The target is a bacterial DUF1653 domain-containing protein.

Target sequence: MDRDLRPGDIVRNFKRETVHPDSDLYLYQIIAFATHSETNEKLVIYQALYRPFGVWARPYDMFMSEVDREKYPEISQRYRFEKIEN

Starting antibody Fv, numbered sequentially along each chain: VH: EVQLVESGGGLVQPGRSLRLSCTASGFTFENYAMSWVRQAPGKGLEWVAEIRTKPIKYHTEYAESVKGRFTISRDDSKSIVYLQMNSLRTEDTALYYCTRTDPLIKIAGRVFLIRTEVWGKGTTVTVSS VL: DIQMTQSPSSVSASVGDRVTITCRASQSKYSIYNWYQQKPGKAPKLLIYAGRYLISGVPSRFSGSGSGTDFTLTISSLQPEDFASYFCQQENYSGVTFGGGTKVEME

Predicted complex (target, then binder):
């Protein structure tokens, strides 16, 4: 699955649908794509845009994956993380 | 090397206005959320306001005690954060600190804490008749 | 709004004493909890992040514990440099709340 996401892009996690749109909750910026030095796994490095501004790493395939419809049938967003256009 | 220098404090009468400035140096200012925290004489700490970064349109948050009276803003080109304080009350009397809070860094499921917070020395605001 | 209730407001103690400070949040809402030390005339200094992680350079006699909305800072054996004020703090996506503070004084 190839979705032209790049470092610098602002993305929303699907759980943002569950919170008031005035908050920054579940907004992130992609910082980099990295390779795990021990496992060779591709990673997405991203930072929360809400307190405490955590920097996270997640496997690339998991980051790019679709929302689990069985677990979250009420969510309208297709992908777990989707780009927000500025 | 990283410094925050507050200015603009002083003695003012209730109902008047005052603008605080905080000049930042030694880091890429536009990449950080900035906050104001105050401390009344002999009292505890109270977070006042925070301003986020340009990618999220400089989103602001305020403590309820100041909402509607205070406005936080920033000028990324000058590396300055401001606090405009209107309708000042005696309970606003405090030492006002400018702060930068570094992000949490998590590596391989472990919290890797090089969380350095930067605090200025503060600027004193006294609101009295 | 999240309120932080901190106790006691002051403690008189001697070098070598064990000091315990408690803090309670009115609710937890994507919250993390921190502990600060402040000496007279100085800005606050972060001691413990996320309830239990010591900041680099903080002596191991300081520890944090807690669950849910109840949190504790413990100084296992008070040293002369530990006489100061201590504050708990909550932070989440919408802001920051401090506890009222605890002044630890020489007996």
């Amino acid at each position: 699955m190839d979705r032209d996401l790049r470092p610098g892009d602002i993305v929303r996690n699907f759980k943002r649908e569950t919170v008031h749109p005035d908050s920054d909750l579940y907004l992130y910026q992609i910082i980099a794509f990295a390779t795990h030095s021990e496992t060779n796994e591709k990673l997405v490095i991203y930072q929360a845009l809400y307190r405490p501004f955590g920097v996270w790493a997640r496997p690339y395939d998991m980051f790019m994956s679709e929302v689990d419809r069985e677990k979250y049938p009420e969510i309208s967003q297709r992908y777990r993380f989707e780009k927000i256009e500025n | 090397e990283v410094q925050l220098v507050e200015s603009g404090g002083g003695l003012v009468q209730p109902g008047r206005s005052l603008r605080l400035s905080c000049t930042a140096s030694g880091f890429t200012f536009e990449n950080y959320a900035m906050s104001w925290v105050r401390q009344a004489p002999g009292k505890g700490l109270e977070w006042v306001a925070e301003i986020r970064t340009k990618p999220i349109k400089y989103h602001t948050e305020y403590a309820e005690s100041v909402k509607g009276r205070f406005t936080i803003s920033r000028d990324d080109s000058k590396s300055i954060v401001y606090l405009q304080m209107n309708s000042l009350r005696t309970e606003d009397t405090a030492l006002y600190y400018c702060t930068r809070t570094d992000p949490l860094i998590k590596i391989a499921g472990r919290v890797f804490l090089i969380r350095t917070e930067v605090w200025g020395k503060g600027t004193t605001v006294t609101v009295s008749s | 709004d999240i309120q932080m209730t901190q106790s006691p407001s002051s403690v008189s103690a001697s070098v070598g004493d064990r000091v315990t400070i408690t803090c309670r949040a009115s609710q937890s809402k994507y919250s993390i909890y921190n502990w600060y030390q402040q000496k007279p005339g100085k800005a606050p200094k972060l001691l413990i992040y996320a309830g239990r992680y010591l900041i680099s350079g903080v002596p191991s006699r300081f520890s944090g514990s807690g669950s849910g909305t109840d949190f504790t800072l413990t100084i296992s054996s008070l040293q002369p440099e530990d006489f100061a004020s201590y504050f708990c703090q909550q932070e989440n996506y919408s802001g920051v709340t401090f506890g009222g503070g605890t002044k630890v004084e020489m007996e």

All structures and binding effects here are computed predictions, not measurements.

## Round 1

The substitutions are heavy-chain Ser35Lys and light-chain Tyr93Leu. Ser35 hydrogen-bonds to target Arg51, and Tyr93 lies against target Ser23, Leu25 and Tyr50.

The variant ranks lower than the starting design. Its pose is uncertain, but lysine may repel Arg51.

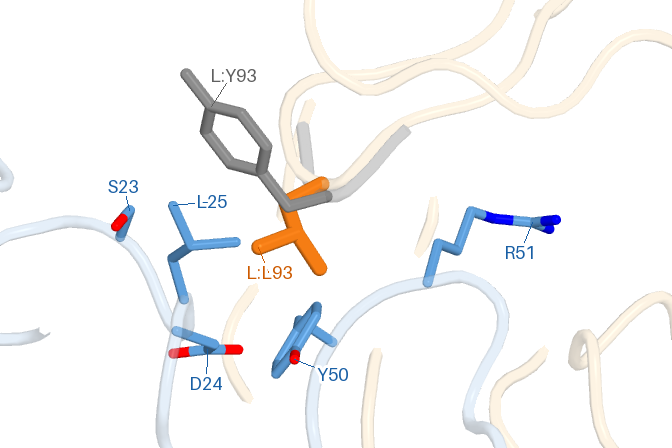
Light-chain Tyr93Leu overlaid on the earlier pose, old side chain gray and new orange, with target residues including Leu25 and Tyr50 blue. In every panel, a dashed line is a polar contact in that particular model; the text counts only contacts that most of the models share.

## Round 2

Heavy-chain His59Tyr/Lys106Val comes with light-chain Gly95Gln. His59 hydrogen-bonds to target Asp24 and the Asp22 backbone, Lys106 rests on target Trp56, and Gly95 grazes target Arg51.

The predicted effect is negative. No reliable pose emerges, so disruption of the histidine's hydrogen bonds is only a guess.

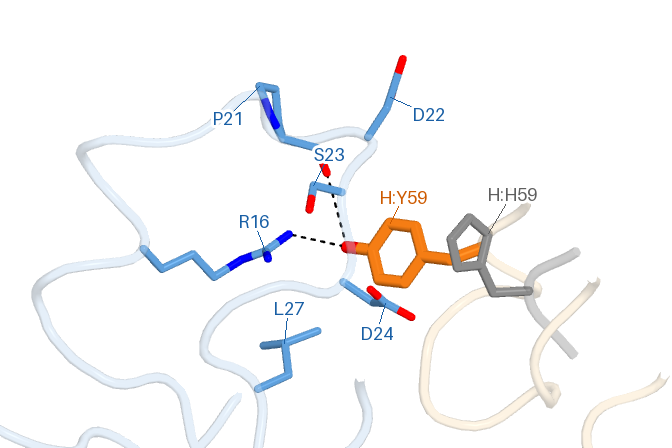
Heavy-chain His59Tyr with target Asp22 and Asp24.

## Round 3

Heavy-chain Ile56Val alters a contact with target Leu49, while light-chain Tyr93Pro replaces the ring against target Ser23, Leu25 and Tyr50.

The pair outperforms the starting design in silico and is carried forward. Val56 touches Leu49 and now target Asp24, and Pro93 keeps Leu25 and Tyr50. Compact side chains may fit better, though either substitution could be responsible.

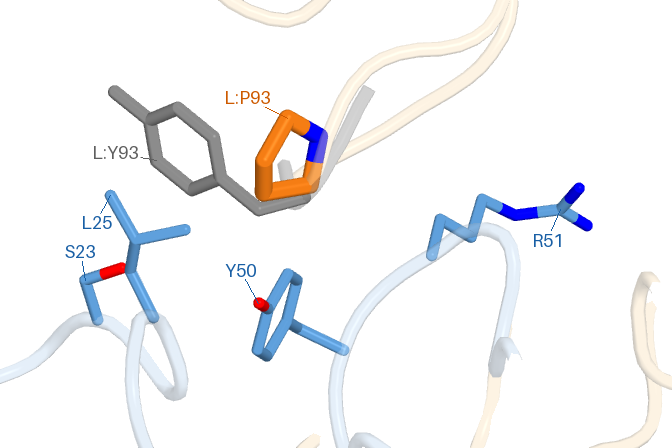
Light-chain Tyr93Pro with target Ser23, Leu25 and Tyr50.

## Round 4

Light-chain Glu91Met/Asn92Ser changes two neighbors of target Arg51: Glu91 forms a salt bridge with it, and Asn92 brushes it.

This ranks far lower than the best design so far. The variant cannot be placed confidently, but neutral methionine cannot supply the salt bridge, a likely cost.

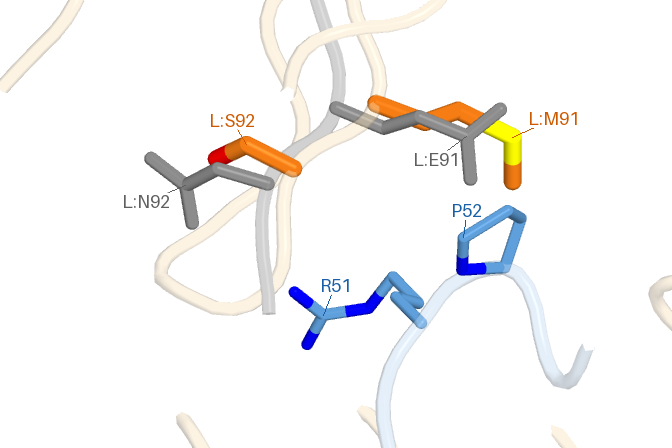
Light-chain Glu91Met/Asn92Ser with target Arg51 and Pro52.

## Round 5

Heavy-chain Thr101Pro is paired with light-chain Glu91Met. Both original residues engage target Arg51, the threonine by a hydrogen bond and packing, the glutamate by charge.

The variant is predicted to bind far worse, and its pose is unresolved. Two large losses now share Glu91Met, suggesting that the salt bridge matters, though neither isolates it.

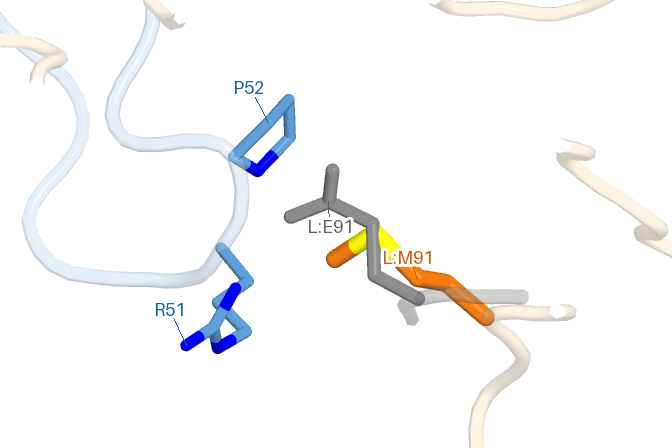
Light-chain Glu91Met overlaid on the earlier pose, with target Arg51 and Pro52.

## Round 6

Heavy-chain Pro103Ile/Leu104Val/Lys106Tyr reworks CDR-H3. Pro103 contacts target Phe53 and Val55, Leu104 touches target Pro52 and shares a backbone hydrogen bond with Val55, and Lys106 meets target Trp56.

The set is predicted to stabilize the complex and is kept. Tyr106 lies against target Gly54 and Trp56 and adds a backbone hydrogen bond to Val55. Val104 retains its own, while Ile103 makes only glancing contacts. Fuller pairing with this target strand may outweigh the loss of hydrogen bonds from heavy-chain Ser35 and Thr101 to target Arg51.

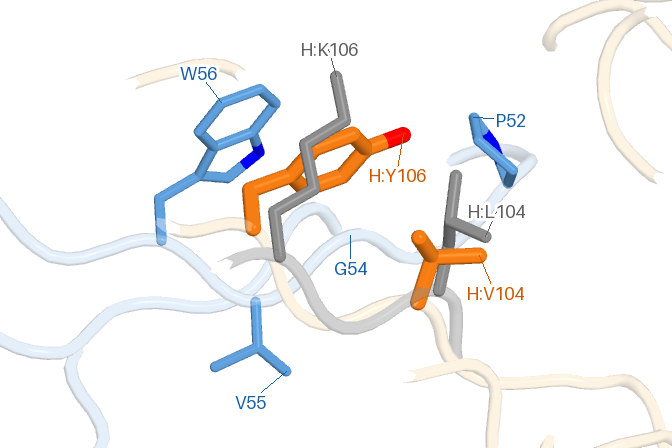
Heavy-chain Leu104Val/Lys106Tyr with target Gly54, Val55 and Trp56.

## Round 7

Heavy-chain Ile114Leu changes a residue with no steady target contact, and light-chain Tyr30Asp one that leans on target Leu25.

The result underperforms the best design so far in silico. Neither new residue holds a contact, so losing the ring against hydrophobic Leu25 is the likelier cause.

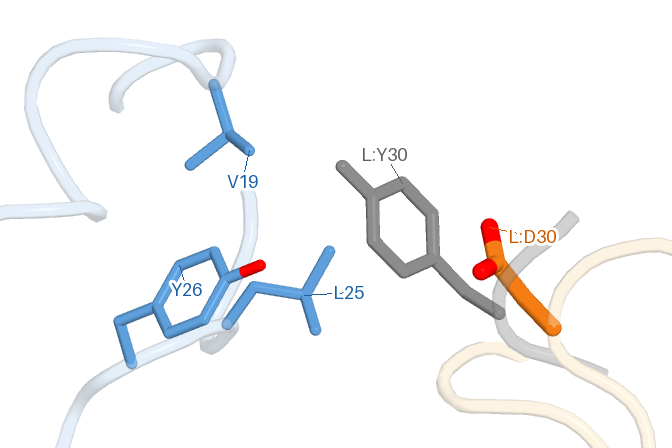
Light-chain Tyr30Asp with target Leu25 and Tyr26.

## Round 8

Heavy-chain Tyr106Ser replaces the ring on target Gly54 and Trp56, and light-chain Tyr30Asn the ring on target Leu25.

The predicted effect is strongly negative. Neither replacement engages the target steadily, and position 106 loses its backbone bond to target Val55. Small polar side chains probably cannot cover these nonpolar surfaces.

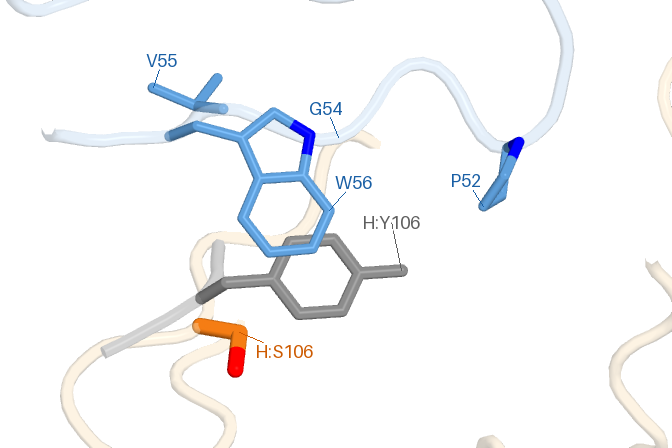
Heavy-chain Tyr106Ser with target Gly54, Val55 and Trp56.

## Round 9

Heavy-chain Glu50Arg/Thr101Tyr comes next. Glu50 forms a salt bridge with target Arg51, and Thr101 now sits against target Phe53.

The pair is predicted to destabilize the complex greatly. There is no dependable pose, but reversing the charge plausibly turns attraction to Arg51 into repulsion.

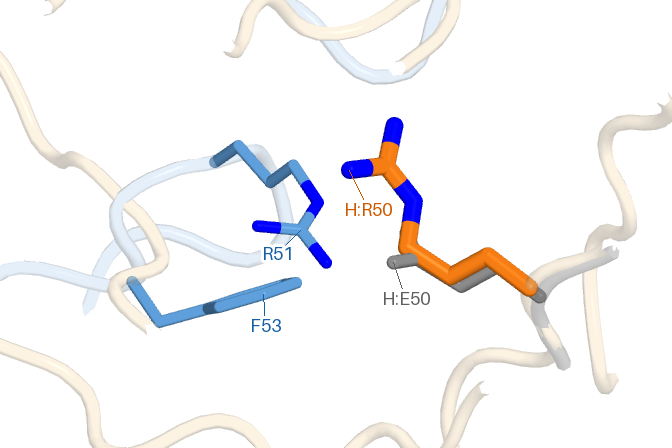
Heavy-chain Glu50Arg overlaid on the earlier pose, with target Arg51 and Phe53.

## Round 10

Heavy-chain Pro55Met joins light-chain Ile32Leu/Asn92Ser. Pro55 touches target Ile10 and Leu49, Ile32 meets target Pro52, and Asn92 skims target Arg51.

The combination ranks far lower. With the pose uncertain, contacts cannot explain why, though losing proline may loosen CDR-H2.

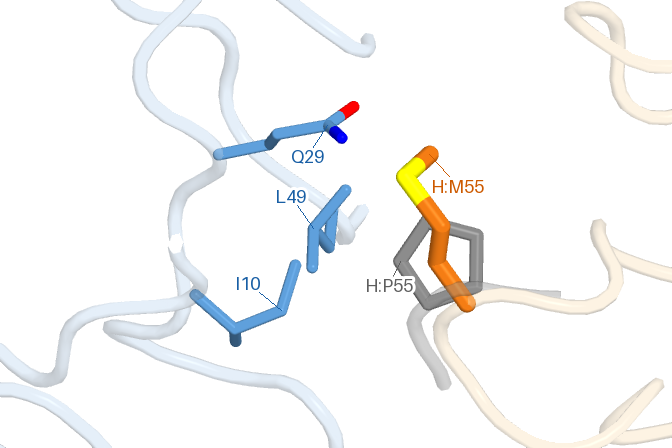
Heavy-chain Pro55Met with target Ile10, Gln29 and Leu49.

## Round 11

Heavy-chain His59Asn/Thr101Tyr changes the histidine hydrogen-bonded to target Asp24 and the threonine against target Phe53.

Predicted binding is far worse. Yet Asn59 hydrogen-bonds to target Asp24 and the Asp22 backbone, and Tyr101 keeps Phe53 while bonding to target Arg51. Heavy-chain Pro55 loses target Leu49, but the contacts hardly explain the drop. Tyrosine, also present in round 9, may be too bulky at 101.

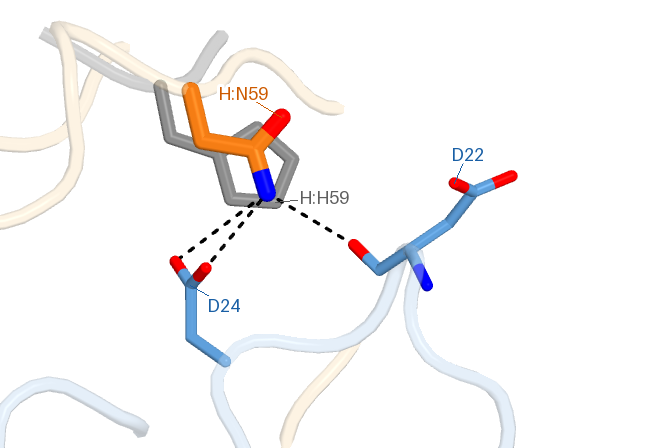
Heavy-chain His59Asn with target Asp22 and Asp24.

## Round 12

Heavy-chain Glu50Asp/Tyr106His shortens the acid paired with target Arg51 and swaps the ring on target Gly54 and Trp56.

In silico, the variant underperforms by a wide margin and has no trustworthy pose. Aspartate may fall short of Arg51, or histidine may cover Trp56 less well.

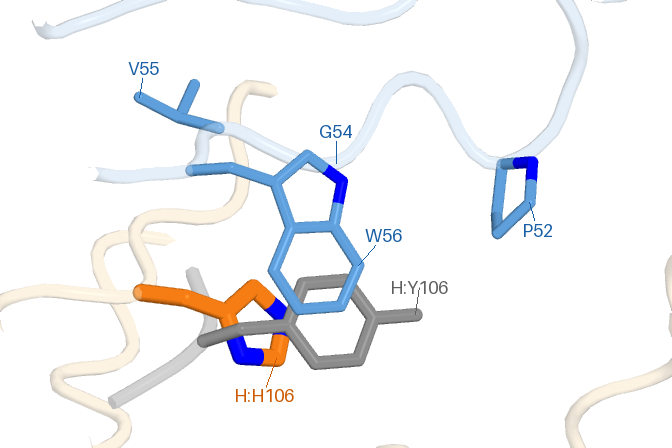
Heavy-chain Tyr106His with target Gly54, Val55 and Trp56.

## Round 13

The substitutions are heavy-chain Ile105Phe/Ile107Tyr/Ile114Leu/Arg115Glu. Of the original residues, only Ile105 has a steady contact, with target Val55.

This ranks higher, and all four are carried forward. Phe105 stays on Val55, Leu114 grazes it, and Tyr107 and Glu115 hold no contact. Heavy-chain Ser35 regains its hydrogen bond to target Arg51, and heavy-chain Glu50 its packing there. The charge reversal at 115 may make the surroundings more favorable to Arg51, but its share is not isolated.

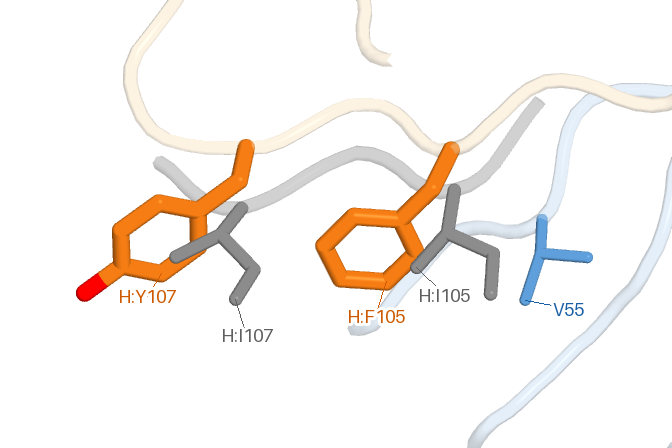
Heavy-chain Ile105Phe/Ile107Tyr with target Val55.

## Round 14

Heavy-chain Ala33Pro and light-chain Ile32Leu change residues resting on target Phe53 and Pro52, respectively.

The variant ranks about level with the best design so far and is not kept. Both contacts persist, suggesting some tolerance for other nonpolar side chains and making Ile32Leu a less likely culprit in round 10.

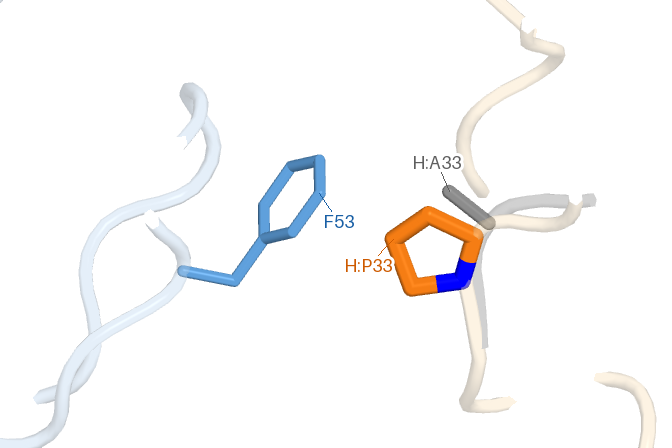
Heavy-chain Ala33Pro with target Phe53.

## Round 15

Heavy-chain Arg52Ser/Leu114Lys is tried. Arg52 forms a salt bridge with target Asp24 and lies against target Phe53, close to the like-charged target Arg51. Leu114 brushes target Val55.

The predicted effect is large and negative. Ser52 scarcely reaches Asp24 or Phe53, and Lys114 has no lasting contact. The arginine's salt bridge and packing probably outweigh any repulsion.

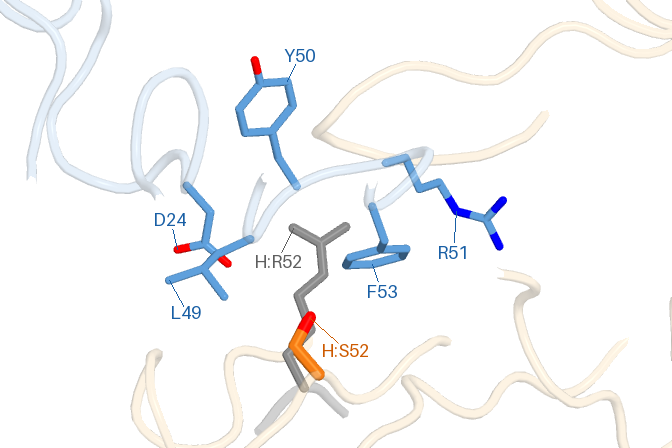
Heavy-chain Arg52Ser with target Asp24, Arg51 and Phe53.

## Overall best design

The round 13 design, which also carries the substitutions of rounds 3 and 6, is predicted to bind far better than the start, with a confidently modelled interface.

Final sequence: VH: EVQLVESGGGLVQPGRSLRLSCTASGFTFENYAMSWVRQAPGKGLEWVAEIRTKPVKYHTEYAESVKGRFTISRDDSKSIVYLQMNSLRTEDTALYYCTRTDIVFYYAGRVFLLETEVWGKGTTVTVSS VL: DIQMTQSPSSVSASVGDRVTITCRASQSKYSIYNWYQQKPGKAPKLLIYAGRYLISGVPSRFSGSGSGTDFTLTISSLQPEDFASYFCQQENPSGVTFGGGTKVEME

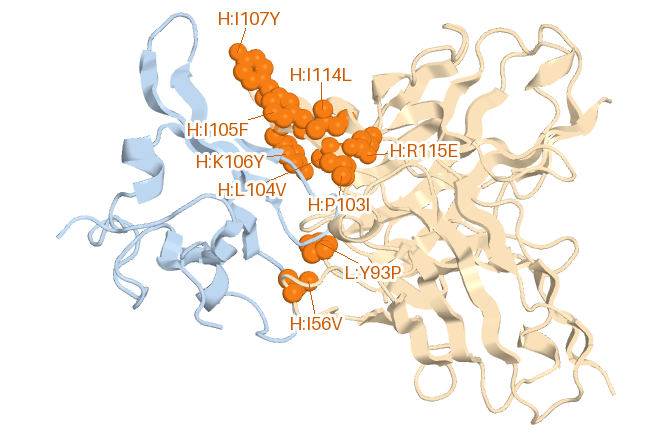
The final complex, target pale blue and binder pale orange, with side chains that differ from the start as orange spheres.

## What the predictions favor

The predictions favor glutamates at heavy-chain 50 and light-chain 91 around target Arg51, supported by heavy-chain Ser35. Target Asp24 pairs with heavy-chain Arg52 and His59. Heavy-chain 104 and 106 bond to the backbone of target Val55, with tyrosine at 106 covering target Trp56.

Nonpolar contacts complete the site: compact heavy-chain Pro55 and Val56 on target Leu49, small heavy-chain residues at 33 and 101 on target Phe53, and light-chain Tyr30 and Pro93 on target Leu25.

No substitution is tested alone, so individual roles remain inferences. Still, the predictions argue against neutralizing, shortening or reversing the acids at target Arg51, adding positive charge or bulk beside it, and trading heavy-chain Arg52, heavy-chain Tyr106 or light-chain Tyr30 for small polar residues.